The target is a nucleotidyltransferase domain-containing protein from Synechococcus.

Target sequence: MSQDIAYKKSNKITPWAVTEAKIAQVLERLLLDGSSAKIIIFGSAVRGELQFANDLDLMVIEKNISNRYQEIIRLRKLLSDVLIPIDLVVTTEESFSERSLIPGTIEYQAALQGRVLYEAS

Starting nanobody, numbered sequentially along the chain: EVQLVESGGGLVQAGGSLRLSCVASGIGASLIVMAWYRQPPGNERDWVATIAPELILYADSVKGRFTVSRDNAKNTLYLQMNSLEPEDTATYYCWDAVKRIWGQGTLVTVSS

Predicted structure:
């Protein structure tokens, strides 16, 4: 029964592991891009479960979005070489302010459980 | 215009401590997303730590030894460095990630 020791490598860092350095990279790129009015991370990464996080739940809130599909594609490309799976949600300040008050929405989850990494004043 | 000025560097023996300061000055100075970087002699700038409104992130090499904090009333960012090692020898820079402004740096030398 010692095979558990050899295969208990949950602490082993994979290329896709969510790390603090990679979160810092994501933040730097979004700030360089300059389109974000507010940036929130949420889910397991903020609950202190980084070594077990499978992805980074990321909400990018912008003042205006002319085409939501194109903006998602643009932001995914912007972040593509940071080697983590990102569950990206892109929304507007108006939509966030309304939906963050509604239980069951992703915006509500981000507002309740998330950590704000940036907010424009 | 905003300027960042680091201070507090110097020579310290291994195992010692130093506290670095970075004062932001000028119209519009604020500390929203700030970072510390360091450049060892002959090497590139390496990320050390980032402080955001609701999260602080550290490089693995300094976690548990270094602490970032800030005093928004004084527009000052701090880096408390404990258990210093010779490999921590570098010029330390503060970085305003929103305005994309570097300080001029402060030299830390850790002797064995």

All structures and outcomes here come from computational prediction, not from measurement.

## Design 1: Thr50Glu

With Thr50Glu in the binder's CDR2, interaction with the target is predicted to be strongly disfavoured. Thr50 only grazes the target's helical residues Ala24 and Leu27, and the variant has no reliable pose. A carboxylate is probably hard to accommodate against these nonpolar side chains.

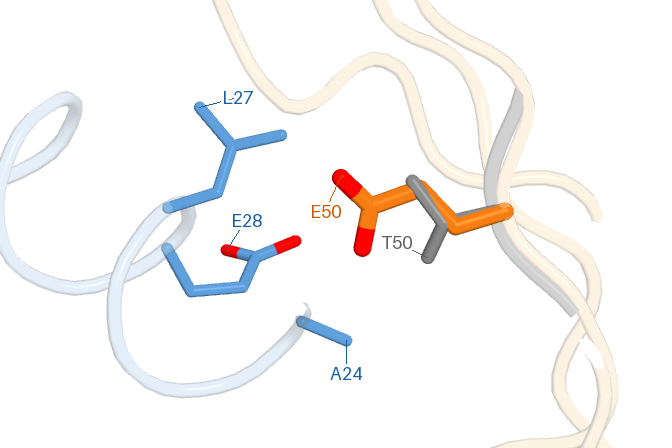
Thr50Glu laid onto the parent's pose near target Ala24, Leu27 and Glu28, with the old side chain gray, the new one orange and target residues blue. Throughout, dashed lines are the polar contacts of just the one model drawn; the discussion ignores those that don't recur across predictions.

## Design 2: Glu54Asp

Glu54Asp, also in CDR2, sends predicted affinity sharply down. The parent's Glu54 packs against target Arg115 and Val116 and hydrogen-bonds to the Val116 backbone, including a bond between the two main chains. With aspartate, no dependable pose emerges. The charge is unchanged, so the missing methylene may be needed for reach or packing.

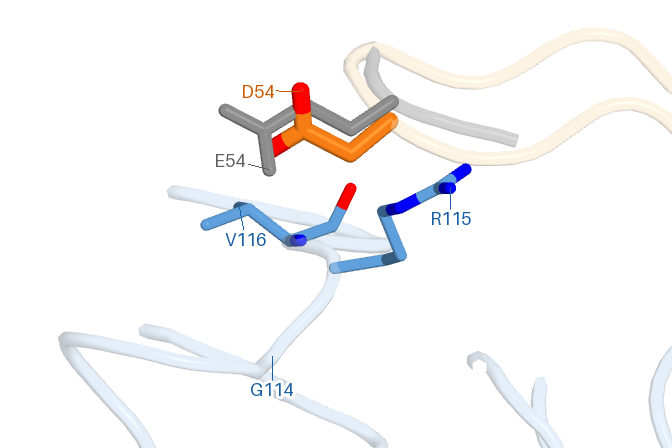
Glu54Asp laid onto the parent's pose, with target Gly114, Arg115 and Val116.

## Design 3: Leu57Glu

After Leu57Glu in CDR2, predicted affinity is much lower. Leu57 lies against Glu20, Ile23 and Ala24 on a target helix, whereas the variant cannot be placed with confidence. Glutamate would trade a hydrophobic contact for a negative charge beside the target's own Glu20.

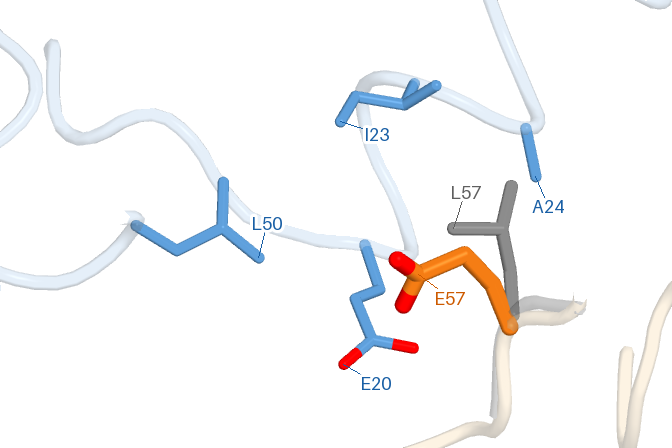
Leu57Glu laid onto the parent's pose, with target Glu20, Ile23, Ala24 and Leu50.

## Design 4: Leu57Asn

The modelled interface for Leu57Asn is far worse than the parent's. Again the pose is uncertain. Asparagine is neutral and branches like leucine, so charge repulsion cannot be the whole explanation at this position. Target Ile23 and Ala24 seem to need a nonpolar partner.

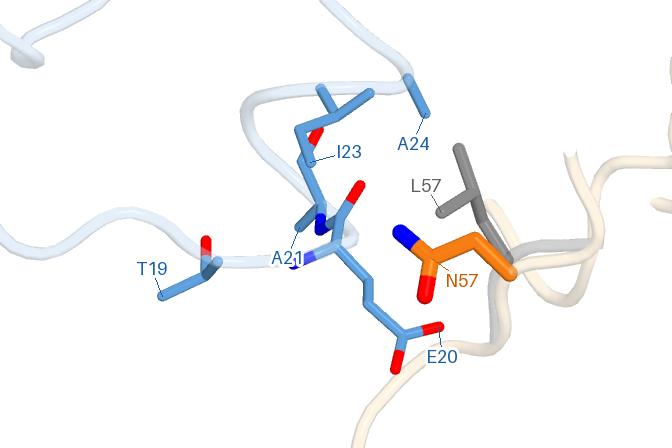
Leu57Asn laid onto the parent's pose, with target Glu20, Ile23, Ala24 and their neighbours.

## Design 5: Val98Gln

Judged against the parent, Val98Gln in CDR3 confers greatly diminished predicted binding. Val98 touches both Leu31 and Tyr118 of the target. Glutamine still packs on Tyr118 and adds a hydrogen bond to it, but loses Leu31. Binder Tyr37 also gains a hydrogen bond to target Glu28. The new polar contacts apparently cannot replace valine's fit.

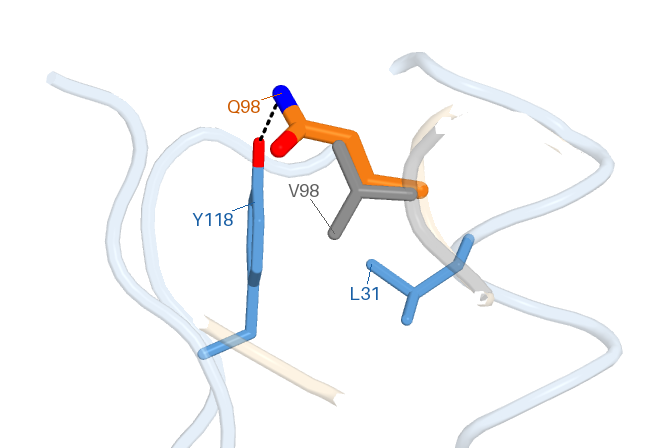
Val98Gln with target Leu31 and Tyr118.

## Design 6: Val98Leu

Under Val98Leu, the modelled interaction is heavily disfavoured. Valine's contacts with target Leu31 and Tyr118 give way to an unreliable pose. Leucine is hydrophobic but, like glutamine, longer than valine, which suggests that this site selects for a compact shape.

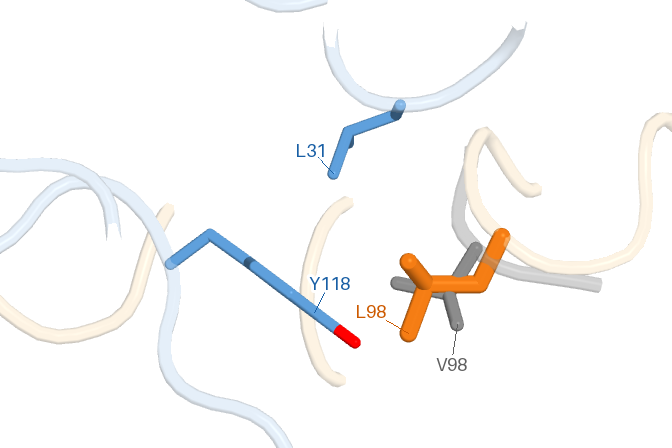
Val98Leu with target Leu31 and Tyr118.

## Design 7: Leu57His

Leu57His brings a steep drop in predicted affinity. No convincing arrangement replaces leucine's packing on target Glu20, Ile23 and Ala24. A flat, polar imidazole is presumably a poor substitute for an aliphatic side chain on this helix.

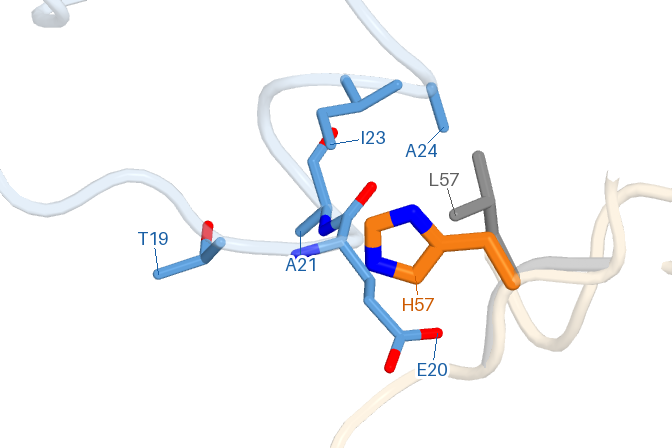
Leu57His laid onto the parent's pose, with target Glu20, Ile23, Ala24 and their neighbours.

## Design 8: Ser30Asn

After Ser30Asn in CDR1, predicted affinity is higher. Neither serine nor asparagine makes a stable contact with the target, so the contacts do not explain the gain. An indirect effect on the loop's conformation is possible. This design becomes the parent, and Asn30 is carried forward.

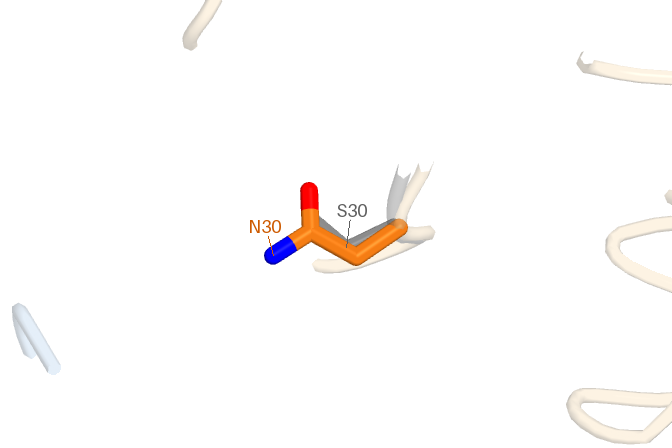
Ser30Asn, with no target residue close enough to be drawn.

## Design 9: Pro53Tyr

For Pro53Tyr in CDR2, the predicted interface is much poorer than the parent's. Pro53 rests on Leu117 and Tyr118 of a target strand, while the tyrosine variant finds no trustworthy pose. Proline offers a small nonpolar ring and restrains the backbone. Tyrosine may both crowd the strand and loosen the loop.

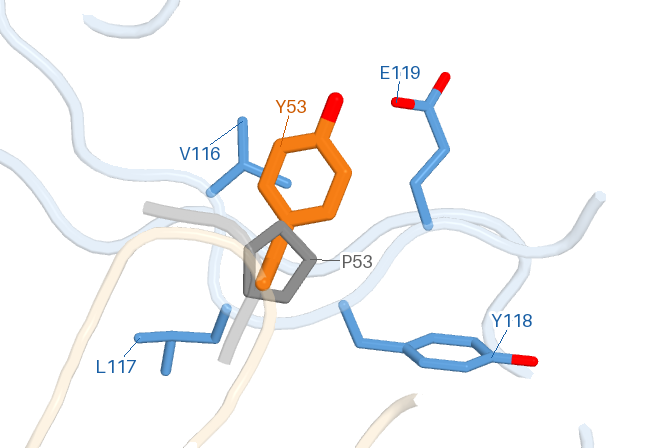
Pro53Tyr with the target stretch from Val116 to Glu119.

## Design 10: Thr50Ser

Compared with the parent, Thr50Ser greatly weakens predicted binding. Threonine's light contact with target Ala24 and Leu27 is lost: the binder adopts a different pose, with Ser50 hydrogen-bonded to the backbone of target Pro103. Only a methyl group is removed, so that group may matter for packing or loop shape more than its slight contact suggests.

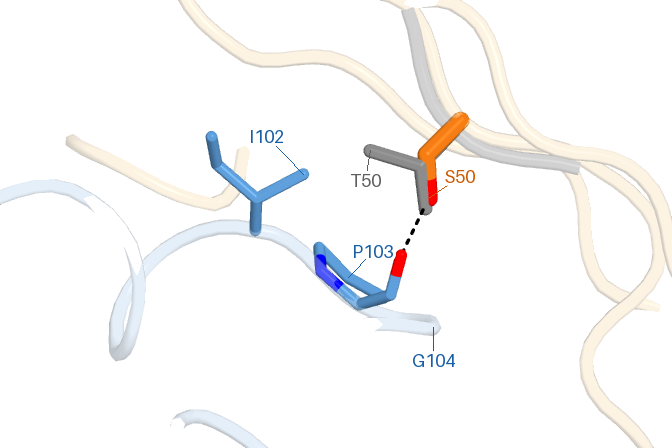
Thr50Ser with the old binder laid onto the new pose, near target Ile102, Pro103 and Gly104.

## Design 11: Ile32Met

With Ile32Met in CDR1, interaction with the target is predicted to be essentially unaffected. Methionine keeps isoleucine's packing on target Tyr118 and also reaches Glu119, while binder Pro53 loses its contact with Tyr118. The gain and loss may offset each other. The parent keeps Ile32.

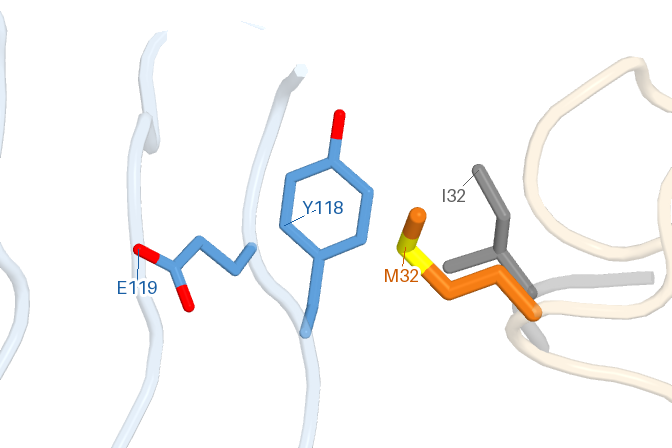
Ile32Met with target Tyr118 and Glu119.

## Design 12: Glu54Pro

Predicted affinity falls a long way with Glu54Pro, and the pose becomes uncertain. Glu54 packs on target Arg115 and Val116 and pairs with the Val116 main chain. Proline lacks a backbone NH, restricts the chain's geometry and has little reach, any of which could disrupt that arrangement.

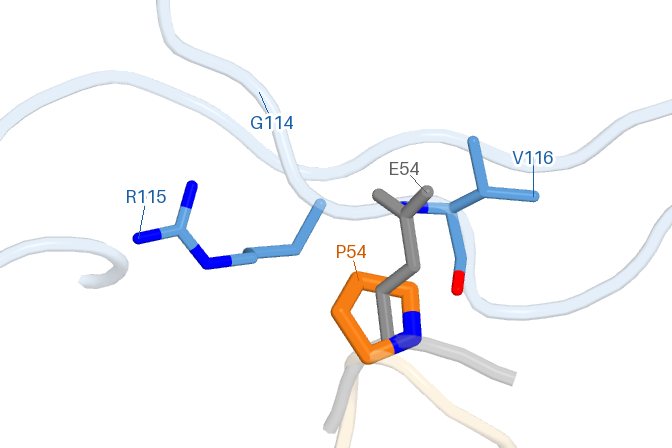
Glu54Pro laid onto the parent's pose, with target Gly114, Arg115 and Val116.

## Design 13: Leu55Glu

After Leu55Glu in CDR2, computed affinity is far lower. In the parent, Leu55 packs on the target's strand residues Ile41 and Leu117. The variant binds in another pose, where Glu55 forms a salt bridge with target Arg99. The hydrophobic site probably rejects the charge, and the new ion pair does not make up the loss.

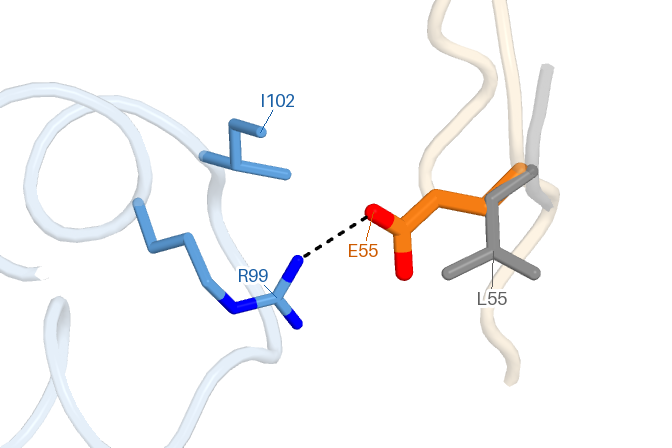
Leu55Glu with the old binder laid onto the new pose, near target Arg99 and Ile102.

## Design 14: Thr50Trp

The modelled interface for Thr50Trp is worse than the parent's. Where threonine only brushes target Ala24 and Leu27, tryptophan packs on both and on Glu28. Binder Lys63 gains packing on target Glu20, and binder Arg100 gains hydrogen bonds to the backbone of target Leu31 and Leu32.

However, binder Trp95 loses its hydrogen bond and packing with target Glu28, and binder Val98 loses target Leu31. The large ring appears to make its contacts at the expense of CDR3.

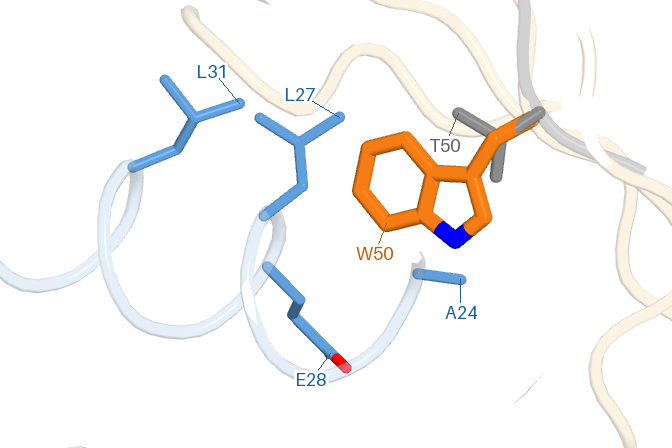
Thr50Trp with target Ala24, Leu27, Glu28 and Leu31.

## Design 15: Leu55Trp

Set against the parent, Leu55Trp gives much weaker predicted binding. Leucine fits against target Ile41 and Leu117, but the tryptophan variant has no well-defined pose. Since both glutamate and a bulky aromatic do poorly, the site likely requires moderate size as well as hydrophobicity.

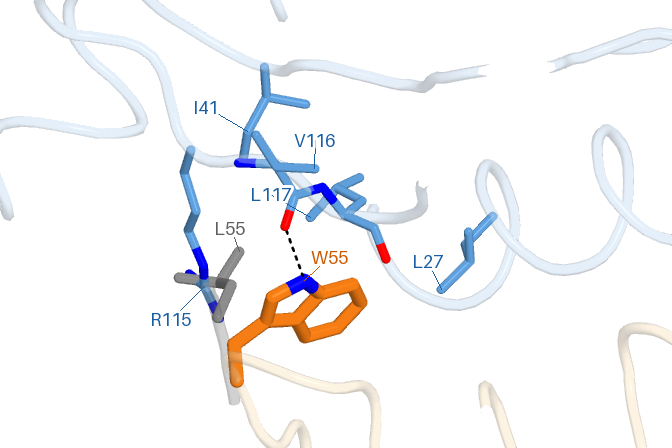
Leu55Trp with target Ile41, Leu117 and nearby residues.

## Design 16: Glu54Gln

Under Glu54Gln, the predicted interaction is favoured. Glutamine preserves the packing on target Arg115 and Val116 and the hydrogen bonds to the Val116 backbone, and binder Lys63 gains packing on target Glu20.

Glutamine keeps the length that aspartate and proline lack, so reach and backbone pairing seem to matter more than charge, even beside an arginine. A neutral amide may also be easier to bury. This design, with Asn30 and Gln54, becomes the parent.

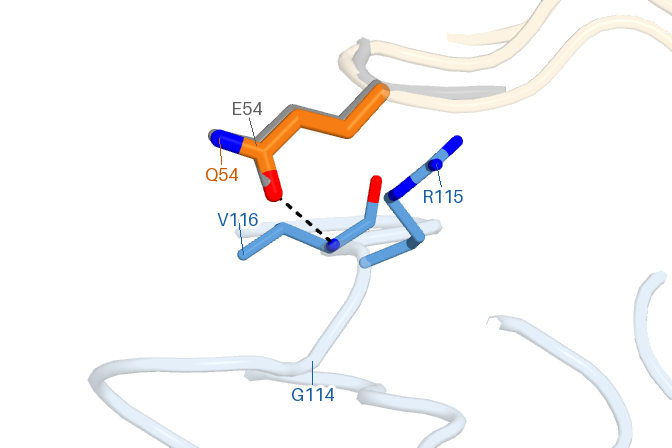
Glu54Gln with target Gly114, Arg115 and Val116.

## Design 17: Tyr58Trp

Tyr58Trp in CDR2 leaves predicted affinity about level. Both residues hydrogen-bond to target Glu20 through their backbone, which probably explains why the ring can be exchanged. Binder Val33 loses its packing on target Leu27, and binder Lys63 its packing on Glu20, with little apparent cost. Tyr58 stays.

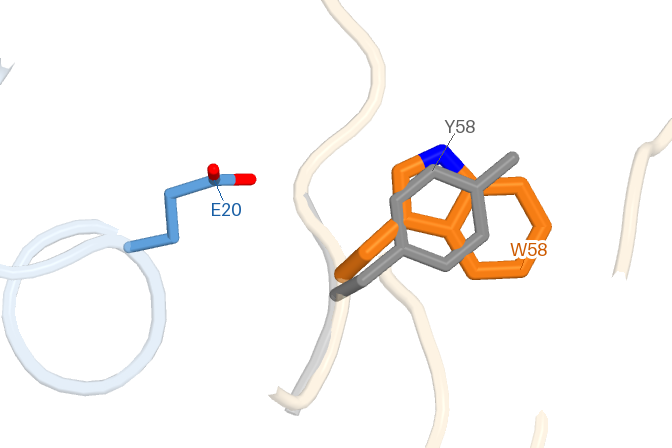
Tyr58Trp with target Glu20.

## Design 18: Leu57Gln

After Leu57Gln, expected affinity is much lower. Leucine's contacts with target Glu20, Ile23 and Ala24 again give way to an uncertain pose. Glutamate, asparagine, histidine and glutamine differ in shape and charge but are all polar, so lost hydrophobic packing is the simplest shared explanation.

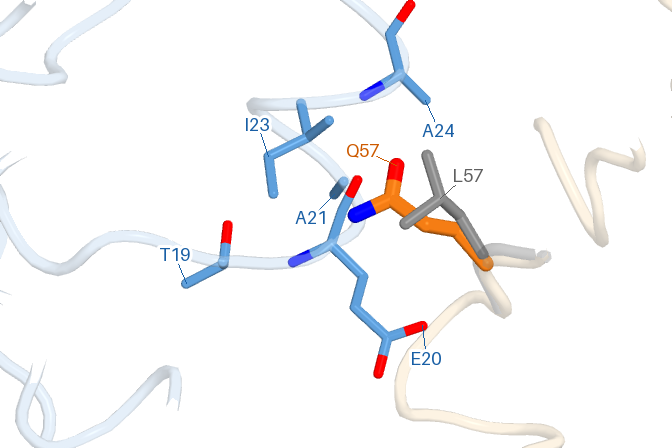
Leu57Gln laid onto the parent's pose, with target Glu20, Ile23, Ala24 and their neighbours.

## The final design

The best design is Design 16, which carries Ser30Asn and Glu54Gln. It is predicted to bind far better than the starting nanobody, and its interface is modelled with confidence.

Final sequence: EVQLVESGGGLVQAGGSLRLSCVASGIGANLIVMAWYRQPPGNERDWVATIAPQLILYADSVKGRFTVSRDNAKNTLYLQMNSLEPEDTATYYCWDAVKRIWGQGTLVTVSS

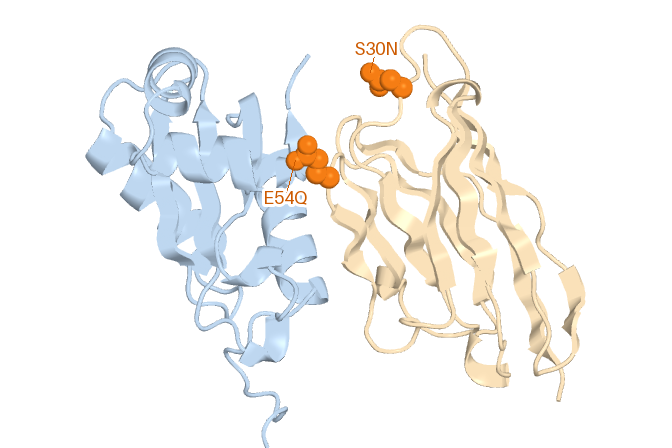
The final complex, with the target pale blue, the binder pale orange and the side chains of Asn30 and Gln54 as orange spheres.

## What this target wants

The predictions favour a binder that covers both the target's helical surface from Glu20 to Leu32 and its strand from Arg115 to Tyr118.

On the helical side, they favour hydrophobic Leu57 against target Ile23 and Ala24, and the small, branched Thr50 near Ala24 and Leu27. Binder Trp47 and Val33 add packing. The target's acidic residues have polar partners: Glu20 pairs with binder Lys63 and the Tyr58 backbone, and Glu28 with binder Trp95 and Arg100. Of these supporting positions only 58 is varied, and it accepts tryptophan.

On the strand side, the predictions favour compact Pro53 on target Leu117 and Tyr118, aliphatic Leu55 on Ile41 and Leu117, and long, neutral Gln54 with its backbone paired to Val116. Short, nonpolar Val98 bridges target Leu31 and Tyr118, while binder position 32 accepts isoleucine or methionine against Tyr118. Asn30 is preferred to serine for reasons the contacts do not reveal.

The substitutions predicted to harm binding are polar residues at 57, charge at 50 or 55, larger side chains at 50, 53, 55 or 98, serine at 50, and aspartate or proline at 54. A new hydrogen bond or salt bridge is no sign of improvement when it comes at the cost of the existing hydrophobic fit.